# Minibinder design against IscR

The target is the HTH-type transcriptional regulator IscR.

Target sequence: MLISTKGRYALRVMIDLAEHQADGFIPLRTIAQRQGISEKYLESIIKLLVKAKLLAGLRGKGGGYRLTMAPEQYTVGSILRLTEDSMAPVSCLEPGAEVCSRSGECRTLALWRGLDKVISDYLNGVTLADLMHTDPEGFDYVI

Starting binder: GSSLSEEEKRELYDKAFDLINDGWDLLDDGEDRQDRGDDDDARELFRKARSRFEQALDVLEELRAEGVIDEKEFEDLQNNVESGLDDIEDALSS

In silico complex, binder last:
């Protein structure tokens, strides 16, 4: 299991918008500049987030993007479910996976289901608000 | 308290954004047609855009009345819609 670049960038975009909520709608170019993401790649991520109603987009003067809910209402799990094809620790647990020919004999299947649940529970327990701490002591931001 | 459920409030909120964004898309399409000399088609698109914006204003008032958006958000969205209506008025007067 690896979190994609798309997933990591989606989290950074969501954090950026949460940290700048007081500014209203944030233009795409502003987010791209702050996060160091190309506008074209950012557009694909935001389109996904808007389609899922995690962001609202506004056309016209004063337009841009913003959160649809308070930061406490977003989970990391909910964001990553949009960007990752699978969060399963092994292929036989992936959505739409065929029943493994050895499933009745697989001594480790319960182990992998347990790990899958731990990962899911953890990511669903971390909120966007928990991630909002980029400058708690005034130090420079470091990637 | 409120006459709307939380789901109905969300749907109303989404409706406002759909109307606003449709209005801007129609306005842009109308301006493109006008630039190409298709003035009758452009006027039709501008009238549709105006209808979307006018409906959006009604939905924004309902959102404020139901407490879904605060005064600052209402004013910001109203200003966006009014700027679109001003652009349409200018286009229809030319």

All structures here are computed, and each substitution's effect is inferred from the predicted interface rather than measured.

## The binder opposite target Arg59

The first mutant changes binder arginine 10 to leucine, aspartate 25 to histidine and asparagine 80 to alanine, and its predicted binding is far weaker than that of the starting design, which remains the incumbent. Originally, binder Asp25 forms a salt bridge with target Arg59, while binder Asn80 rests on target Leu58 and hydrogen-bonds to the backbone of Arg59 and Lys61. Alanine cannot make those side-chain bonds, and histidine lacks the negative charge. The mutant has no reliable placement, so either loss could be responsible.

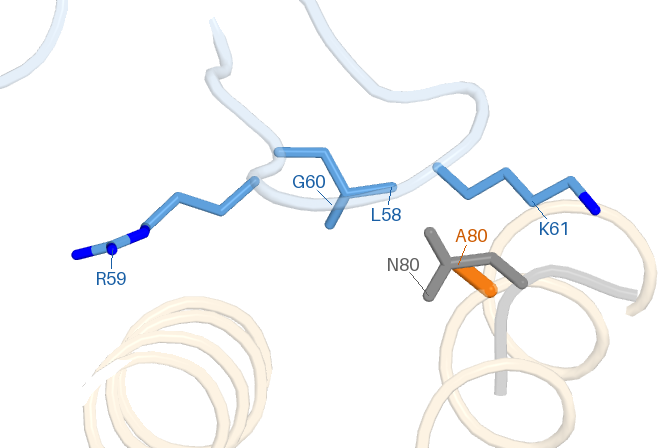
Binder asparagine 80 to alanine beside target Leu58 to Lys61, with the old side chain gray, the new one orange and the target's residues blue. In every panel, a dashed line is a polar contact in that particular model; the text goes by what most predictions agree on, which may be fewer bonds.

The predicted effect of changing binder asparagine 21 and tryptophan 24 to glycine, and asparagine 80 to isoleucine, is strongly negative. In the incumbent, Asn21 hydrogen-bonds to the backbone of target Gly57 and Arg59, and binder Trp24 lies against target Arg59 and Gly60. No convincing complex emerges, plausibly because both amides and the ring are gone. Glycines may also loosen helix 1.

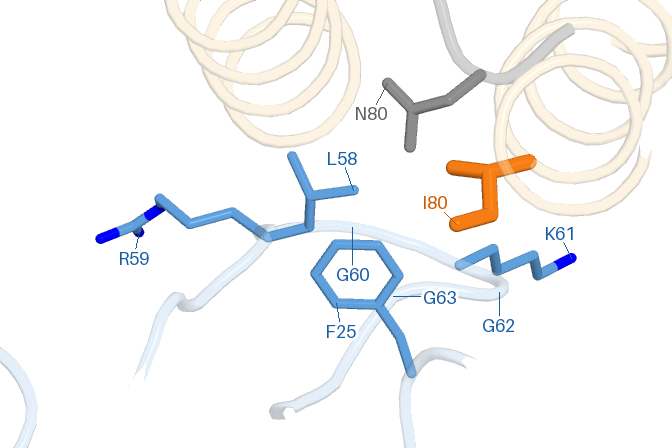
Binder asparagine 80 to isoleucine, with target Phe25 and Leu58 to Gly63.

Changing binder arginine 10 to tyrosine, asparagine 21 to threonine and tryptophan 24 to glutamine is computed to be highly detrimental. The binding mode becomes uncertain. Binder Arg10 has no regular contact to lose, so suspicion falls on the other two: threonine has less reach than asparagine, and glutamine lacks tryptophan's broad face.

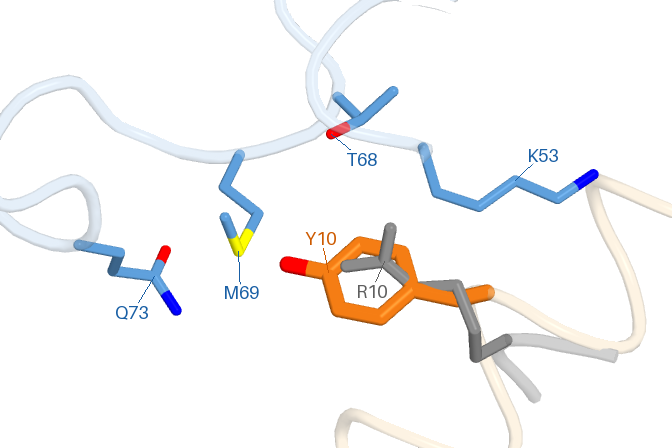
Binder arginine 10 to tyrosine, overlaid on the earlier pose, with target Lys53, Thr68, Met69 and Gln73.

Changing binder phenylalanine 17 to isoleucine, asparagine 21 to glutamine and aspartate 28 to glutamate makes modelled binding much weaker. The incumbent's Phe17 sits against target Phe25, Ala56 and Leu58, and its Asp28 pairs with target Arg59. With no trustworthy structure for the mutant, we can only infer that isoleucine covers this patch poorly or that glutamine is too long for Asn21's backbone bonds.

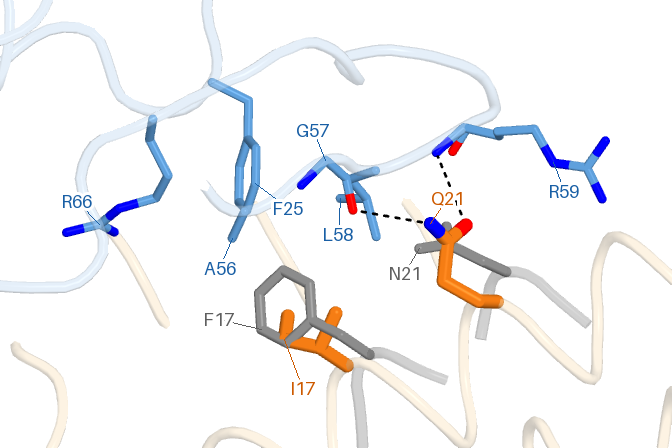
Binder phenylalanine 17 to isoleucine and asparagine 21 to glutamine, with target Phe25, Ala56 to Arg59, and Arg66.

The likely effect of changing binder glutamate 6 to proline, arginine 10 to alanine and aspartate 28 to glutamate is that binding gets neither stronger nor weaker. Binder positions 6 and 10 stay clear of the target, and Glu28 keeps the salt bridge to target Arg59, though binder Phe17 slips off target Ala56. The incumbent stays. Glutamate's tolerance here points to binder positions 17 and 21 for the previous loss.

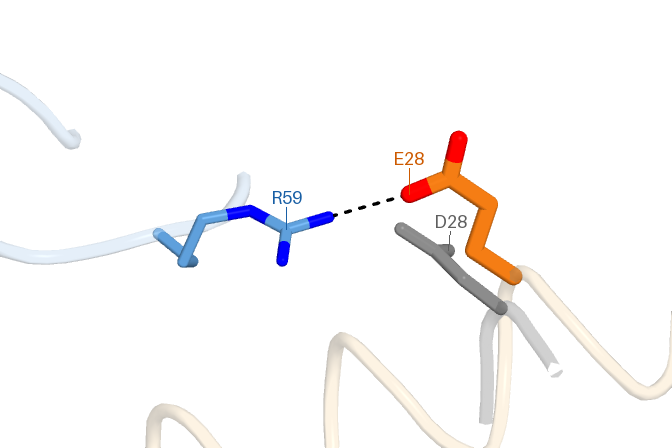
Binder aspartate 28 to glutamate, with target Arg59.

## The target's Phe25–Leu58 patch and its borders

Next, binder phenylalanine 17 goes to arginine, aspartate 28 to alanine and leucine 77 to phenylalanine, and predicted binding is stronger than the incumbent's. Binder Arg17 keeps target Phe25 and Ala56, trading contact with Leu58 for a hydrogen bond to the Gly57 backbone. Binder Phe77 covers target Phe25 and Leu58, as leucine did. The new bond and larger side chain may outweigh the losses: binder Ala28 only grazes target Arg59, and binder Glu73 and Asn80 stop packing against target Arg66 and Leu58, respectively. All three substitutions carry forward in the new incumbent.

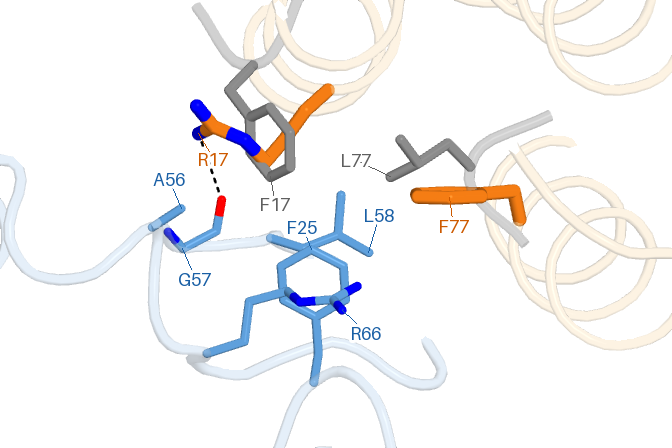
Binder phenylalanine 17 to arginine and leucine 77 to phenylalanine, with target Phe25, Ala56 to Leu58, and Arg66.

The computed effect of changing binder arginine 17 to histidine, asparagine 21 to valine and aspartate 25 to glutamate is sharply negative. No dependable pose remains. Valine cannot reproduce Asn21's bonds, and histidine may fall short of target Gly57. Glutamate preserves the charge facing target Arg59, though perhaps not the geometry.

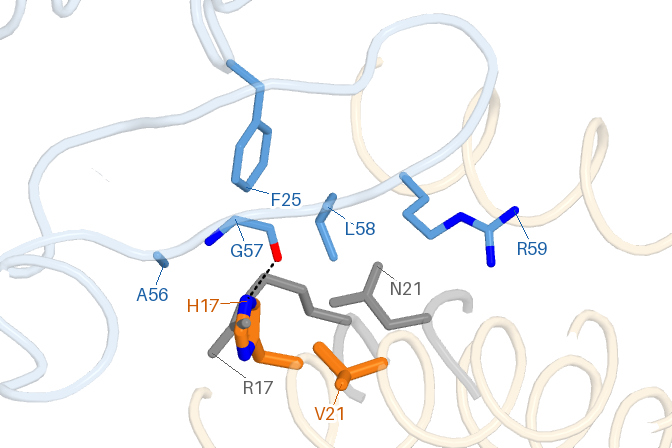
Binder arginine 17 to histidine and asparagine 21 to valine, with target Phe25 and Ala56 to Arg59.

Changing binder aspartate 25 to phenylalanine, glutamate 73 to lysine and phenylalanine 77 to threonine is predicted to be very unfavorable. The model cannot settle on a complex. The substitutions remove the acids paired with target Arg59 and Arg66 and shrink the cover over target Phe25 and Leu58, any of which could matter.

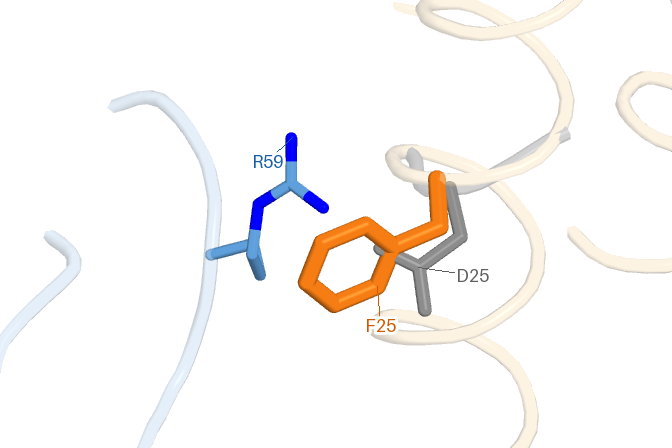
Binder aspartate 25 to phenylalanine, overlaid on the earlier pose, with target Arg59.

Changing binder arginine 17 to alanine, isoleucine 20 to leucine and glutamate 73 to glutamine makes expected binding much weaker. Binder Ala17 retains only target Phe25, while binder Leu20 meets target Leu58 as isoleucine did. Binder Gln73 gives up the salt bridge to target Arg66, which pairs with binder Asp14 instead, and binder Tyr13 exchanges its hydrogen bond to that arginine for packing against it and target Phe25. These rearrangements apparently cannot compensate, perhaps because alanine leaves the patch underfilled.

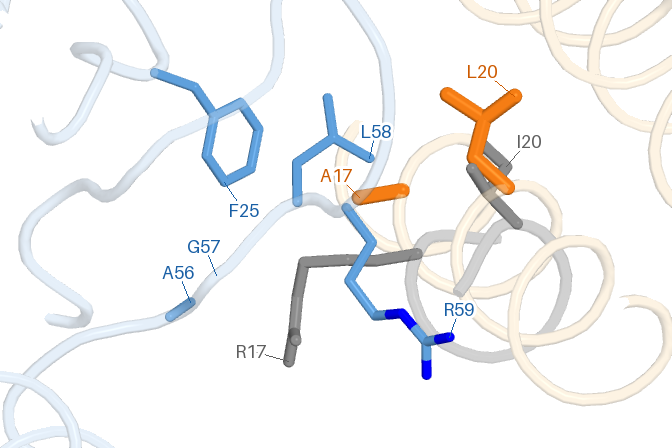
Binder arginine 17 to alanine and isoleucine 20 to leucine, with target Phe25 and Ala56 to Arg59.

The likely effect of changing binder arginine 17 to methionine, glutamate 73 to lysine and serine 83 to threonine is that binding gets far weaker. Binder Met17 reaches target Phe25 and Leu58 but loses Ala56 and the Gly57 bond. Binder Lys73 puts a positive charge where an acid paired with target Arg66, and merely brushes target Ala22. Binder Thr83 largely loses serine's contact with target Lys61, though binder Asn80 gains target Gly60. Poorer coverage and charge repulsion are both plausible causes.

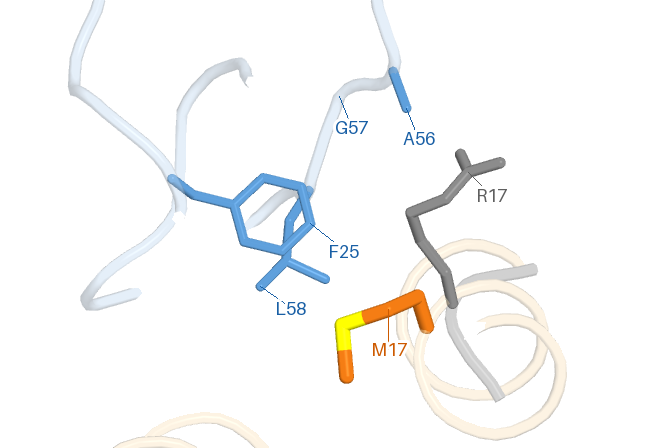
Binder arginine 17 to methionine, with target Phe25 and Ala56 to Leu58.

## The target's Arg59–Lys61 loop

With binder asparagine 21 and tryptophan 24 changed to leucine, and asparagine 79 to glutamine, predicted binding is far below the incumbent's. The placement is unreliable. Binder Asn79 hardly reaches target Lys61, so the leucines are likelier causes: one approximates asparagine's shape without its hydrogen bonds, and the other offers less surface than tryptophan.

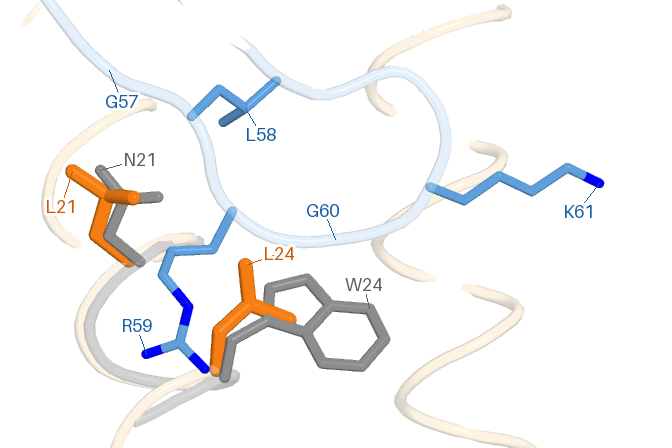
Binder asparagine 21 and tryptophan 24 to leucine, overlaid on the earlier pose, with target Gly57 to Lys61.

The modelled effect of changing binder arginine 17 to isoleucine, asparagine 80 to aspartate and serine 83 to leucine is strongly negative. No credible pose is found. Aspartate cannot donate a side-chain hydrogen bond to the target's backbone as asparagine can, leucine may crowd target Lys61, and isoleucine cannot bond to target Gly57.

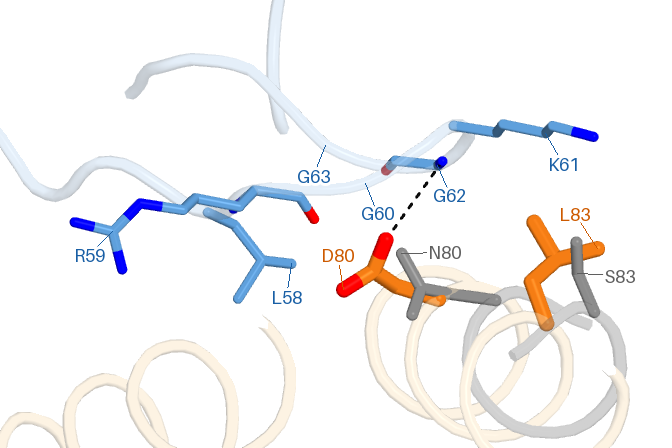
Binder asparagine 80 to aspartate and serine 83 to leucine, with target Leu58 to Gly63.

## The Phe25 and Arg66 side of the target, and the binder's periphery

Changing binder arginine 17 to tyrosine, phenylalanine 53 to leucine and phenylalanine 77 back to leucine is computed to be favorable. Binder Tyr17 gives up the Gly57 bond but spans target Phe25, Ala56 and Leu58, and binder Leu77 keeps target Phe25 and Leu58. Binder position 53 stays off the interface. Binder Asp14 gains packing and a salt bridge with target Lys53, while binder Tyr13 trades its bond to target Arg66 for contact with Thr68. Aromatic coverage and the new charge pair may explain the gain, though no substitution is isolated. This mutant becomes the incumbent.

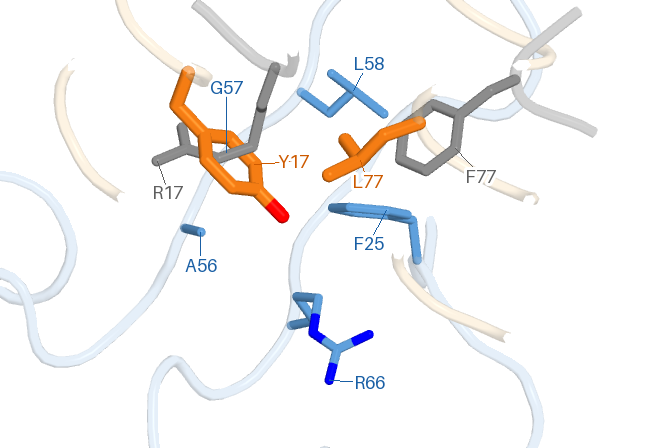
Binder arginine 17 to tyrosine and phenylalanine 77 to leucine, with target Phe25, Ala56 to Leu58, and Arg66.

Changing binder glycine 1 to serine, serine 51 to valine and aspartate 90 to glutamate makes predicted binding essentially no different. None of these positions regularly touches the target, before or after. Binder Asp14 stops packing against target Lys53 at no evident cost, and the incumbent is kept.

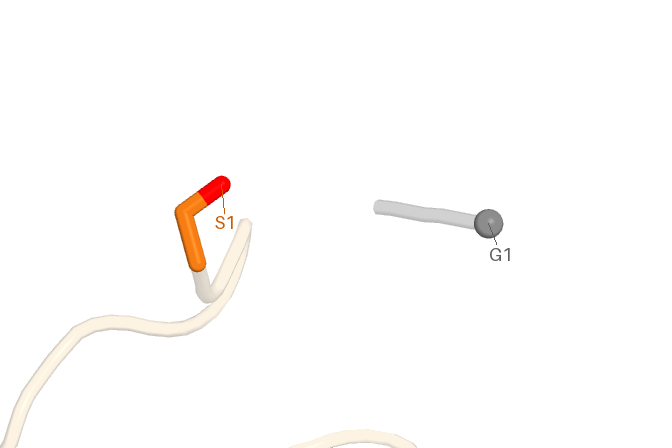
Binder glycine 1 to serine, with the old binder overlaid on the new pose and no target residue close enough to draw.

The likely effect of changing binder aspartate 39 to asparagine, aspartate 58 to proline and glutamate 73 to leucine is that binding stays about level, so the incumbent stands. The first two lie in helix 2, out of contact. Binder Leu73 replaces the salt bridge to target Arg66 with packing against it and target Phe25. That nonpolar contact may offset both the bridge and the packing lost by binder Tyr13, Asp14 and Asp76.

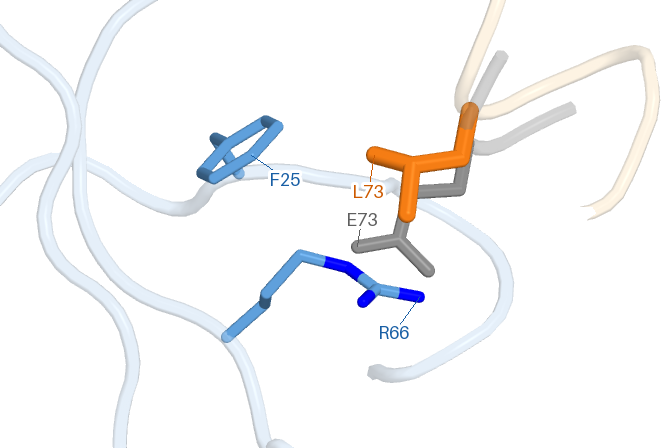
Binder glutamate 73 to leucine, with target Phe25 and Arg66.

For the mutant changing binder serine 3 to asparagine, tyrosine 13 to leucine and lysine 72 to glutamine, predicted binding is much weaker than the incumbent's. Binder Leu13 does not reach target Thr68 as tyrosine did, and none of the new residues holds a contact. Binder Tyr17 gains a hydrogen bond to target Arg66, but binder Asp14, Glu73 and Asp76 lose packing. Similar losses were tolerated in the previous mutant, so the contacts do not fully explain this drop.

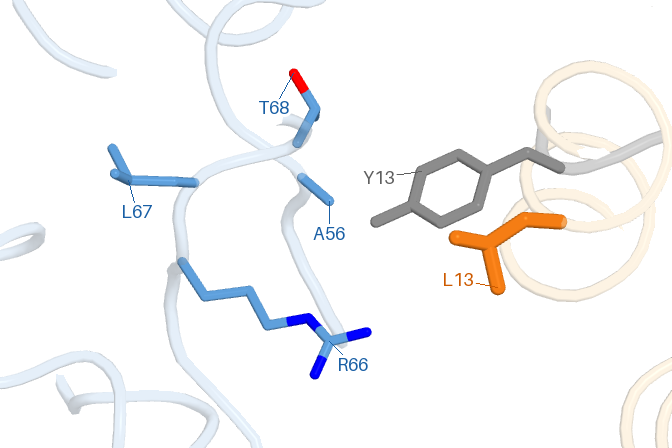
Binder tyrosine 13 to leucine, with target Ala56, Arg66, Leu67 and Thr68.

## What IscR wants from a binder

The best design differs from the start by phenylalanine 17 to tyrosine, aspartate 28 to alanine and phenylalanine 53 to leucine. Its interface is confidently modelled, and its predicted binding is far stronger than the starting design's.

Final binder: GSSLSEEEKRELYDKAYDLINDGWDLLADGEDRQDRGDDDDARELFRKARSRLEQALDVLEELRAEGVIDEKEFEDLQNNVESGLDDIEDALSS

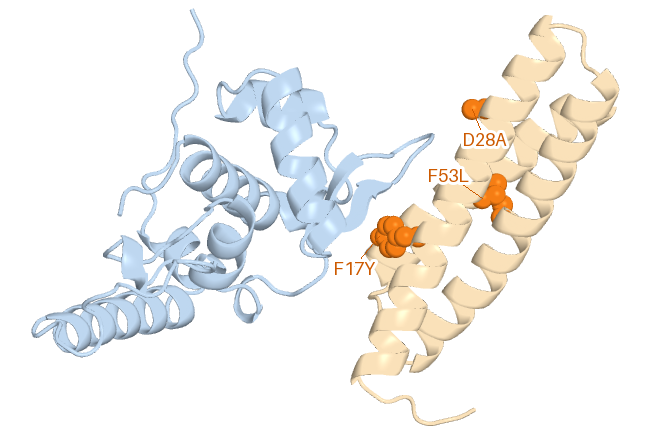
The final complex, with the target pale blue, the binder pale orange and side chains that differ from the start as orange spheres.

The predictions favor covering target Phe25, Ala56 and Leu58 with a large side chain at binder position 17, supported by hydrophobic residues at 20 and 77. Tyrosine, phenylalanine and arginine all serve at 17, whereas alanine, methionine, histidine and isoleucine appear only in much poorer mutants.

Along target Gly57 to Lys61, they favor binder Asn21 and Asn80 for backbone hydrogen bonds, Trp24 for its broad ring, Asp25 for its charge and a small Ser83. Replacing these, or binder Tyr13, is best avoided, although each was only changed alongside other residues.

At the edges, binder Asp14 complements target Lys53, and binder position 73 accepts glutamate or leucine beside target Arg66, while lysine and glutamine there accompany large predicted losses. The acid at binder position 28 appears dispensable.